Substitutions in an antibody Fv against a carrier domain-containing protein

The target is a carrier domain-containing protein from a Pyrinomonadaceae bacterium.

Target sequence: MGLDIVELFMAFEERFGIEIPDKDASELYTPRRVTDYVWNKVASEGMTREQVAAIVREVIIEERGITDFSDDSHFVDDMNMD

Starting Fv, numbered sequentially along each chain: VH: QVQLQESGPGLVKPSETLSLTCTVSGGSISSGLLYWGWIRQPPGKGLEWIGSIDQEGSTSYNPSLKSRVTISVDTSKNQFSLKMNSMTAADTAVYYCARQNSLFRFDDGAPRSRYSSYWGQGTLVTVSS VL: QSALTQPPSVSGAPGQRVAISCTGSSANIGAGAGVHWYQQLPRTAPKLLIYGNNRRRSGVPDRFSGSQSGTSASLVITGLQPEDEADYFCQSVDRSLDASVFGTGTKVTVL

All structures and binding effects described here are computed, and none has been tested by experiment.

The first mutant, heavy G32L + L33V + S102N + R105T, ranks far worse than the starting design. In CDR-H1, L32 keeps the backbone hydrogen bond to target R15 and adds contact with target Q51 and I55, but the shorter V33 loses target F16 while keeping M47 and I55. In CDR-H3, N102 stays peripheral, and T105 gives up a hydrogen bond to target S44 and a salt bridge to E45. Heavy R112 takes over that bridge, so the thinner hydrophobic contact at heavy 33 may matter more.

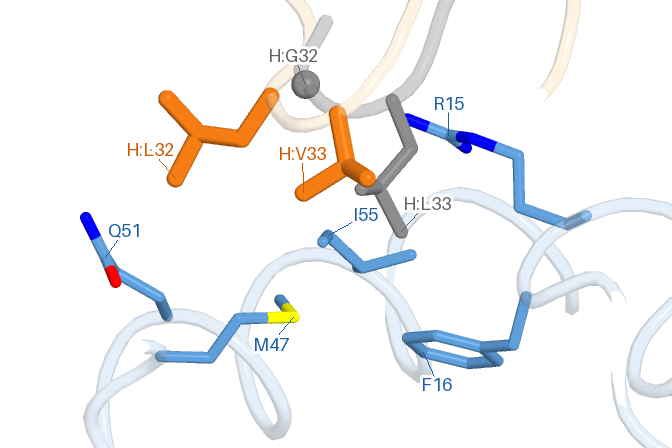
Heavy L33V and G32L near target R15, F16, M47, Q51 and I55, with old side chains gray, new ones orange and target residues blue. The close-ups each come from a single predicted structure, whose polar contacts are dashed; a bond that most other predictions lack is treated as absent in the text.

Heavy N101K + S102R is strongly disfavored by the calculation. In the parent sequence, the best design so far, N101 of CDR-H3 hydrogen bonds to the backbone of target E14, while S102 only grazes the surface. The mutant cannot be placed reliably on the target. Although the target is acidic, lysine may be too long to reproduce asparagine's close backbone contact.

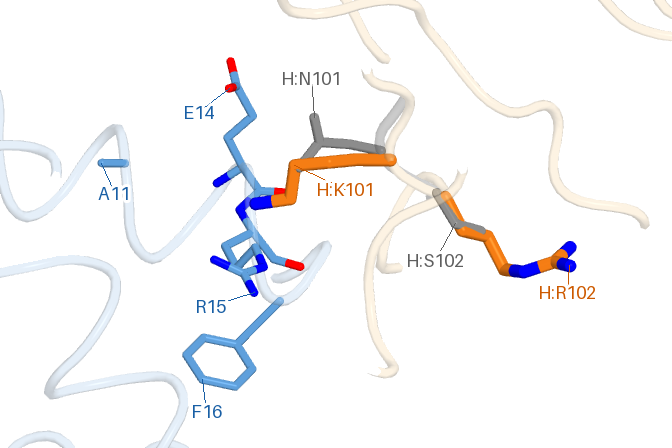
Heavy N101K and S102R overlaid on the parent pose, near target A11, E14, R15 and F16.

With heavy D107W + light Y51N, predicted affinity is much lower. Neither residue at heavy 107 makes lasting contact. Light Y51, a framework residue, rests against target E14, and the smaller asparagine loses that contact. Light R57 also stops lying against E14, suggesting that the tyrosine helps organize the surface around this glutamate.

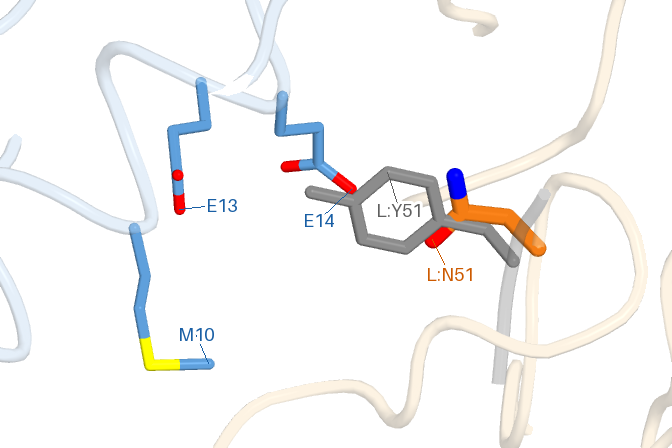
Light Y51N near target M10, E13 and E14.

Heavy R105V + light R57P ranks far worse. Valine loses the bonds to target S44 and E45, and proline in CDR-L2 trades a salt bridge with target E14 for glancing contact with M10 and E14. Proline may also constrain the loop, and the two substitutions' effects cannot be separated.

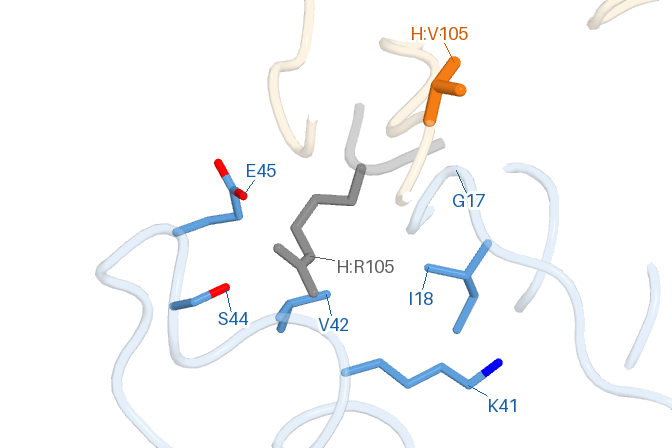
Heavy R105V near target G17, I18, K41, V42, S44 and E45.

The calculation strongly disfavors heavy L33F + N101E + L103I + light R57K, which has no dependable bound model. Heavy L103 had no lasting contact to lose. Phenylalanine may crowd the place that heavy L33 fills among target F16, M47 and I55. Glutamate at heavy 101 brings negative charge toward target E14, and lysine at light 57 keeps the charge but lacks arginine's broad, flat tip.

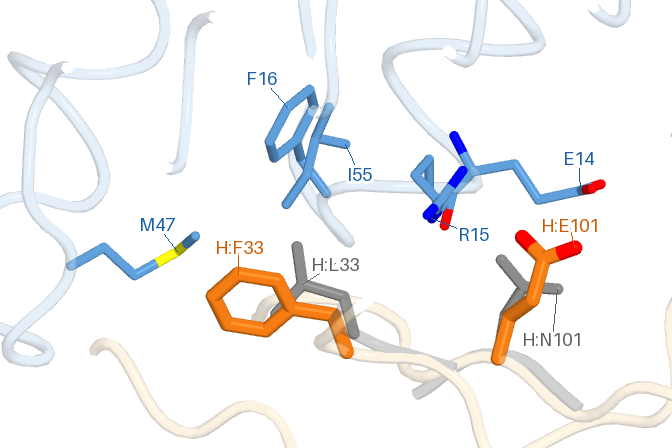
Heavy L33F and N101E overlaid on the parent pose, near target E14, R15, F16, M47 and I55.

Heavy F104I + D107L leaves predicted affinity about the same. Within CDR-H3, F104 lay against target E45, whereas I104 also reaches target F16, and heavy F106 gains contact with target I18. L107 stays off the interface. An aromatic ring seems dispensable at heavy 104, but the added contacts bring no net gain, and the parent sequence is kept.

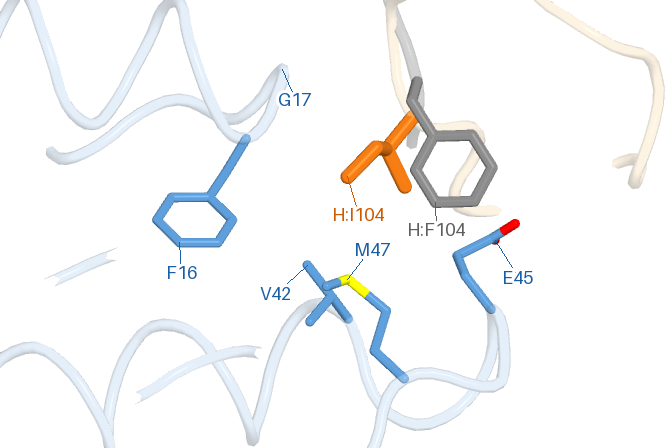
Heavy F104I near target F16, G17, V42, E45 and M47.

For heavy R105Q + light R55E, predicted affinity is far lower. Light R55 in CDR-L2 formed salt bridges with target E13 and E19, so a glutamate there would probably be repelled. Glutamine also removes the charge that paired heavy 105 with target E45. The mutant's position on the target is uncertain.

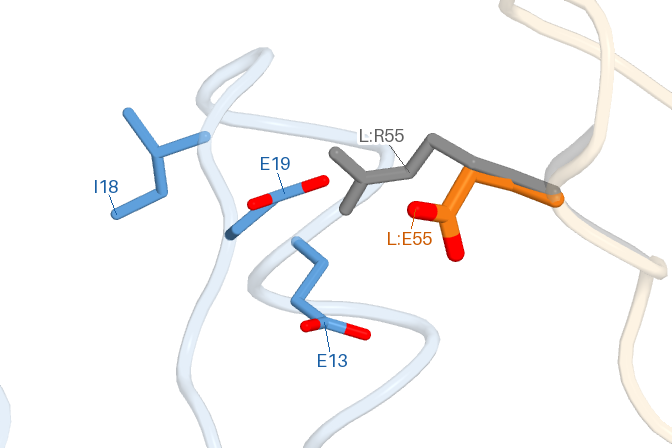
Light R55E overlaid on the parent pose, near target E13, I18 and E19.

Heavy L33S + R105E + light R55E + R57L also ranks far worse, with no reliable binding geometry. Three arginines that paired with target glutamates are gone, two of them replaced by the opposite charge, and a small polar serine now faces hydrophobic target F16, M47 and I55. Any of these changes could contribute.

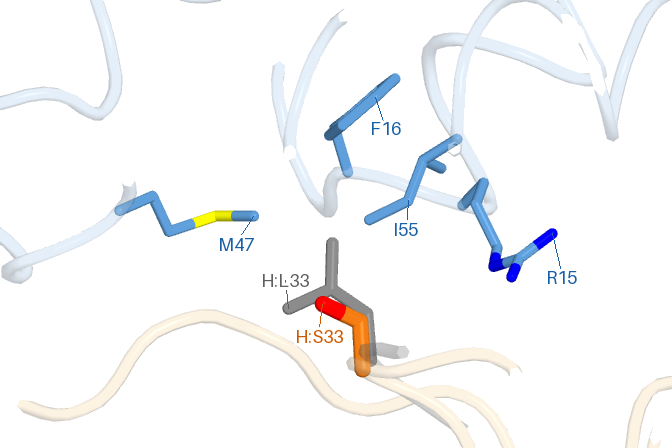
Heavy L33S overlaid on the parent pose, near target R15, F16, M47 and I55.

Heavy S31R + light R57K is heavily disfavored by the calculation. Heavy S31 in CDR-H1 hydrogen bonded to target E58. Arginine might seem a natural partner for that glutamate, but it is bulky and target R15 is nearby. The lysine may also be a poorer partner for target E14. Without a trustworthy model of the complex, both explanations remain tentative.

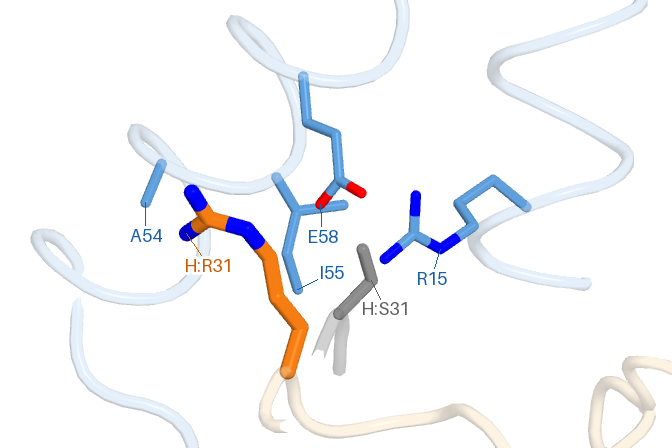
Heavy S31R near target R15, A54, I55 and E58.

Predicted affinity is much lower for heavy G32D + Y115K + light Y51W + R56Y, and its placement is unresolved. Heavy G32 bonded to target R15 through its backbone, both original tyrosines lay against target E14, and light R56 only brushed target M10. Larger rings on the light chain may crowd this region, though four simultaneous changes obscure the cause.

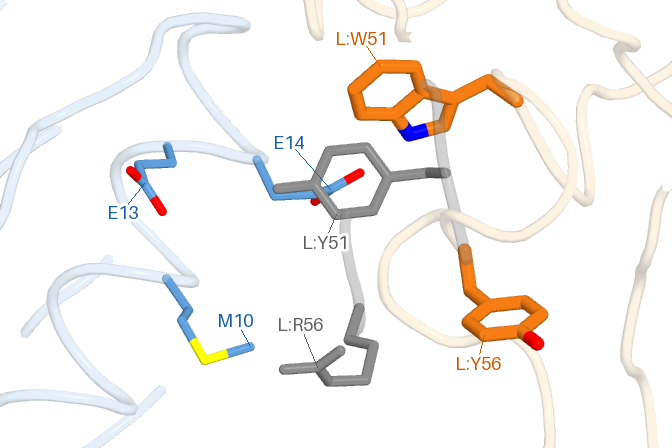
Light Y51W and R56Y near target M10, E13 and E14.

Heavy G32Y + N101F + light Y51N + R57K ranks far below the parent sequence, again without a dependable bound model. Three substitutions alter partners of target E14, and phenylalanine cannot supply the side-chain hydrogen bond of heavy N101. The tyrosine at heavy 32 also adds a large ring beside target R15, where glycine needed little room.

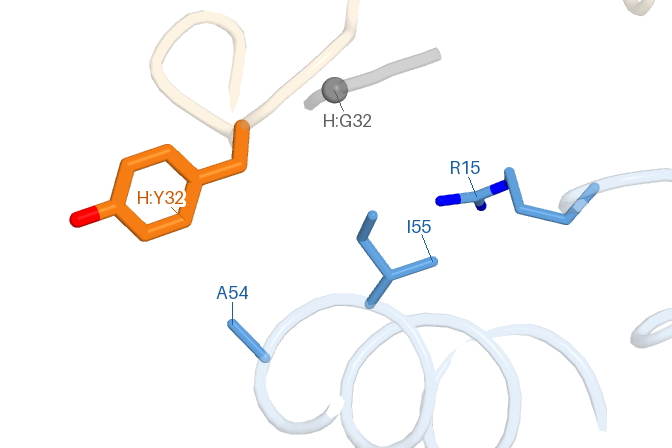
Heavy G32Y near target R15, A54 and I55.

Heavy G27A + S102K + Y115A + Y118R is favored by the calculation and becomes the parent sequence. In CDR-H1, alanine's methyl group turns a slight touch on target E62 into close contact. In CDR-H3, K102 only skims target R15, R118 has no persistent partner, and A115 loses the tyrosine's contact and hydrogen bond with target E14. Light R57 lies less closely against E14 but keeps its salt bridge.

These contacts do not fully explain the gain, which may partly reflect added positive charge near an acidic target. Heavy R105 now only brushes target G17, so its earlier bridge to E45 appears dispensable.

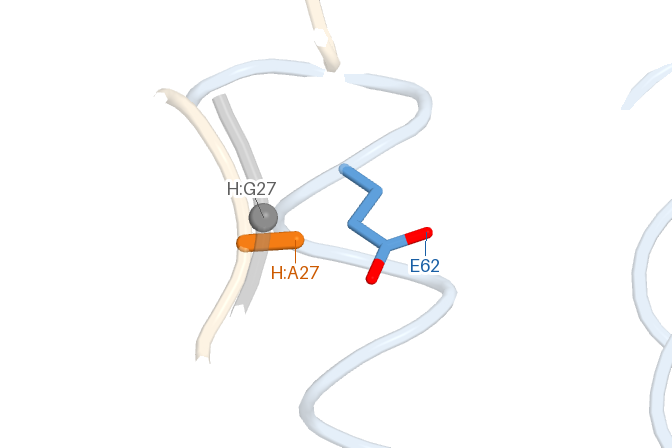
Heavy G27A beside target E62.

Against this new parent sequence, heavy R105Y + light R57L ranks far worse and cannot be positioned with confidence. Heavy R105 had little direct contact left, whereas light R57 still paired with target E14. Losing that salt bridge is a plausible cause, as is the overall drop in positive charge.

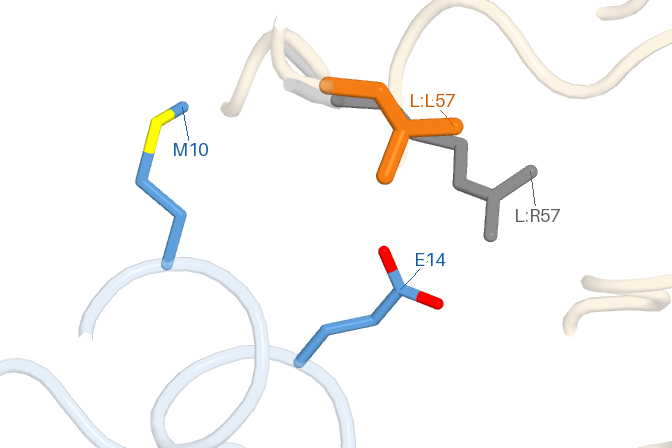
Light R57L overlaid on the parent pose, near target M10 and E14.

The calculation strongly disfavors heavy L33S + L34F + D107E + light R55E, leaving its binding geometry uncertain. Heavy 107 was off the interface, but serine removes heavy L33's hydrophobic bulk, and phenylalanine enlarges the neighbor that rests on target R15. Light R55 paired with target E19 and hydrogen bonded to the backbone of target I18, roles that glutamate is ill suited to fill.

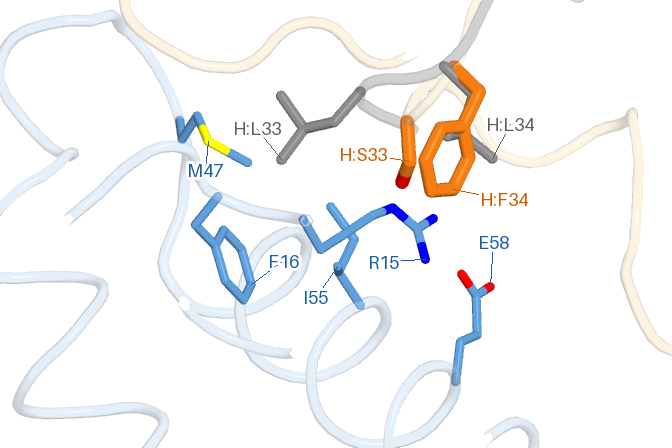
Heavy L33S and L34F overlaid on the parent pose, near target R15, F16, M47, I55 and E58.

Heavy S117T + light R55K ranks about level with the parent sequence and is not carried forward. Threonine in CDR-H3 sits more snugly against target E14 than serine did. Lysine loses the hydrogen bond to target I18 but keeps the close contact and salt bridge with E19. Together with the glutamate mutants, this suggests that positive charge is the main requirement at light 55.

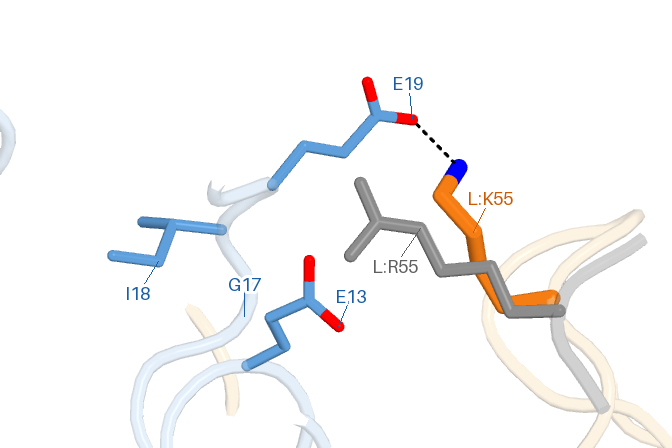
Light R55K near target E13, G17, I18 and E19.

With heavy L33S + R112Y, predicted affinity is far lower. Serine loses the leucine's contacts with target F16, M47 and I55, and tyrosine loses a marginal contact between CDR-H3 and target E45. The Fv shifts on the target, and heavy N101 no longer bonds to the backbone of target E14. This suggests that heavy L33 anchors the pose, although the lost charge may also contribute.

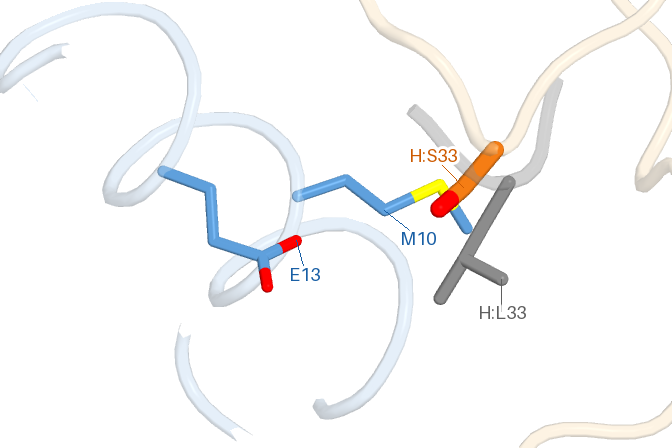
Heavy L33S near target M10 and E13, with the parent Fv overlaid on the mutant's pose.

Heavy S31G + F104L ranks better, and both substitutions join the parent sequence. Glycine gives up serine's hydrogen bond to target E58, but the backbone of heavy G32 now bonds to that residue. Phenylalanine lay against target E45 alone, whereas leucine also reaches V42 and M47. Leucine may fit this hydrophobic patch better than the ring or the earlier isoleucine, but the gain could come from either substitution.

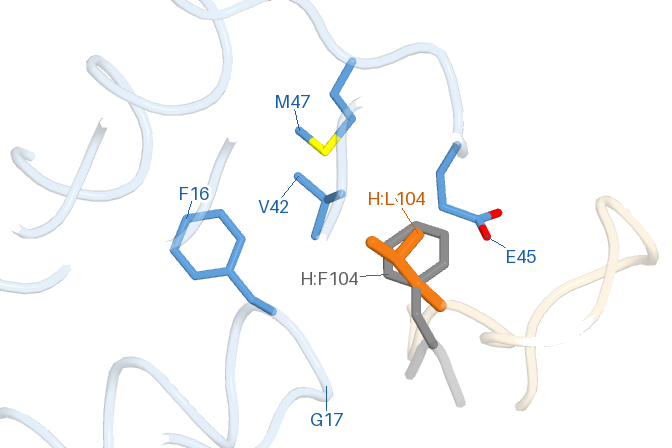
Heavy F104L near target F16, G17, V42, E45 and M47.

Heavy R99N + L103I is strongly disfavored by the calculation and yields no reliable bound model. In CDR-H3, R99 formed a salt bridge with target E62 despite lying near the like charge of target R15. Short, neutral asparagine relieves that repulsion but cannot make the bridge, which seems the more important effect. Heavy L103 only grazed target E14 and G17, though isoleucine's branching could disturb the loop.

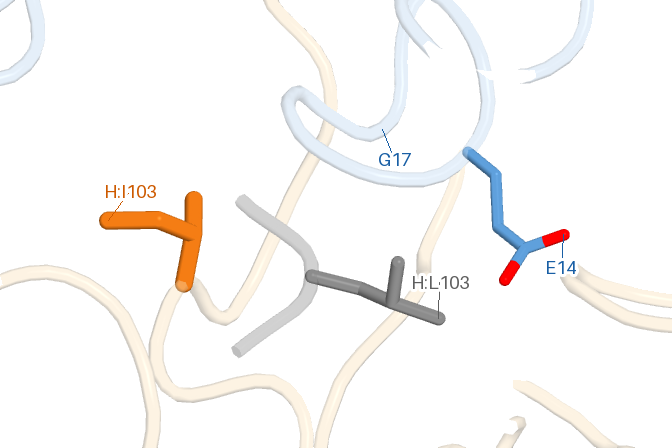
Heavy L103I overlaid on the parent pose, near target E14 and G17.

The best design overall carries heavy G27A + S31G + S102K + F104L + Y115A + Y118R, with the light chain unchanged. Its predicted affinity is far higher than that of the starting Fv, and its interface is modeled with confidence.

Final Fv: VH: QVQLQESGPGLVKPSETLSLTCTVSGASISGGLLYWGWIRQPPGKGLEWIGSIDQEGSTSYNPSLKSRVTISVDTSKNQFSLKMNSMTAADTAVYYCARQNKLLRFDDGAPRSRASSRWGQGTLVTVSS VL: QSALTQPPSVSGAPGQRVAISCTGSSANIGAGAGVHWYQQLPRTAPKLLIYGNNRRRSGVPDRFSGSQSGTSASLVITGLQPEDEADYFCQSVDRSLDASVFGTGTKVTVL

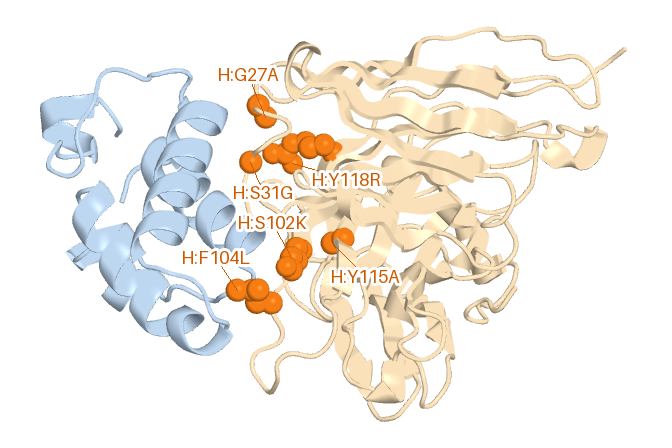
The final complex, with the target pale blue, the Fv pale orange and side chains that differ from the start shown as orange spheres.

The predictions favor a binder that covers this target's hydrophobic patch with medium-sized aliphatic side chains: heavy L33 against target F16, M47 and I55, and heavy L104 against target V42, E45 and M47. Heavy L34 rests on target R15, and heavy F106 on target G17 and I18. Small residues suit heavy 27, 31 and 32, where alanine meets target E62 and the G32 backbone bonds to target R15 and E58.

Around this patch, the models favor positive charges facing glutamates. Heavy R99 pairs with target E62, heavy R118 with E63 in the final model, light R57 with E14, and light R55 with E19, where lysine also appears acceptable. Target E14 is further held by the aromatic ring of light Y51 and by hydrogen bonds from that tyrosine and heavy N101 to its backbone.

The calculations argue against shrinking or enlarging heavy L33, adding bulk at heavy 31 or 32, placing an acid at light 55, and replacing heavy R99, N101 or R105 or light Y51 or R57. Because every mutant combines several substitutions, these are inferences about each position, best supported where the same pattern recurs.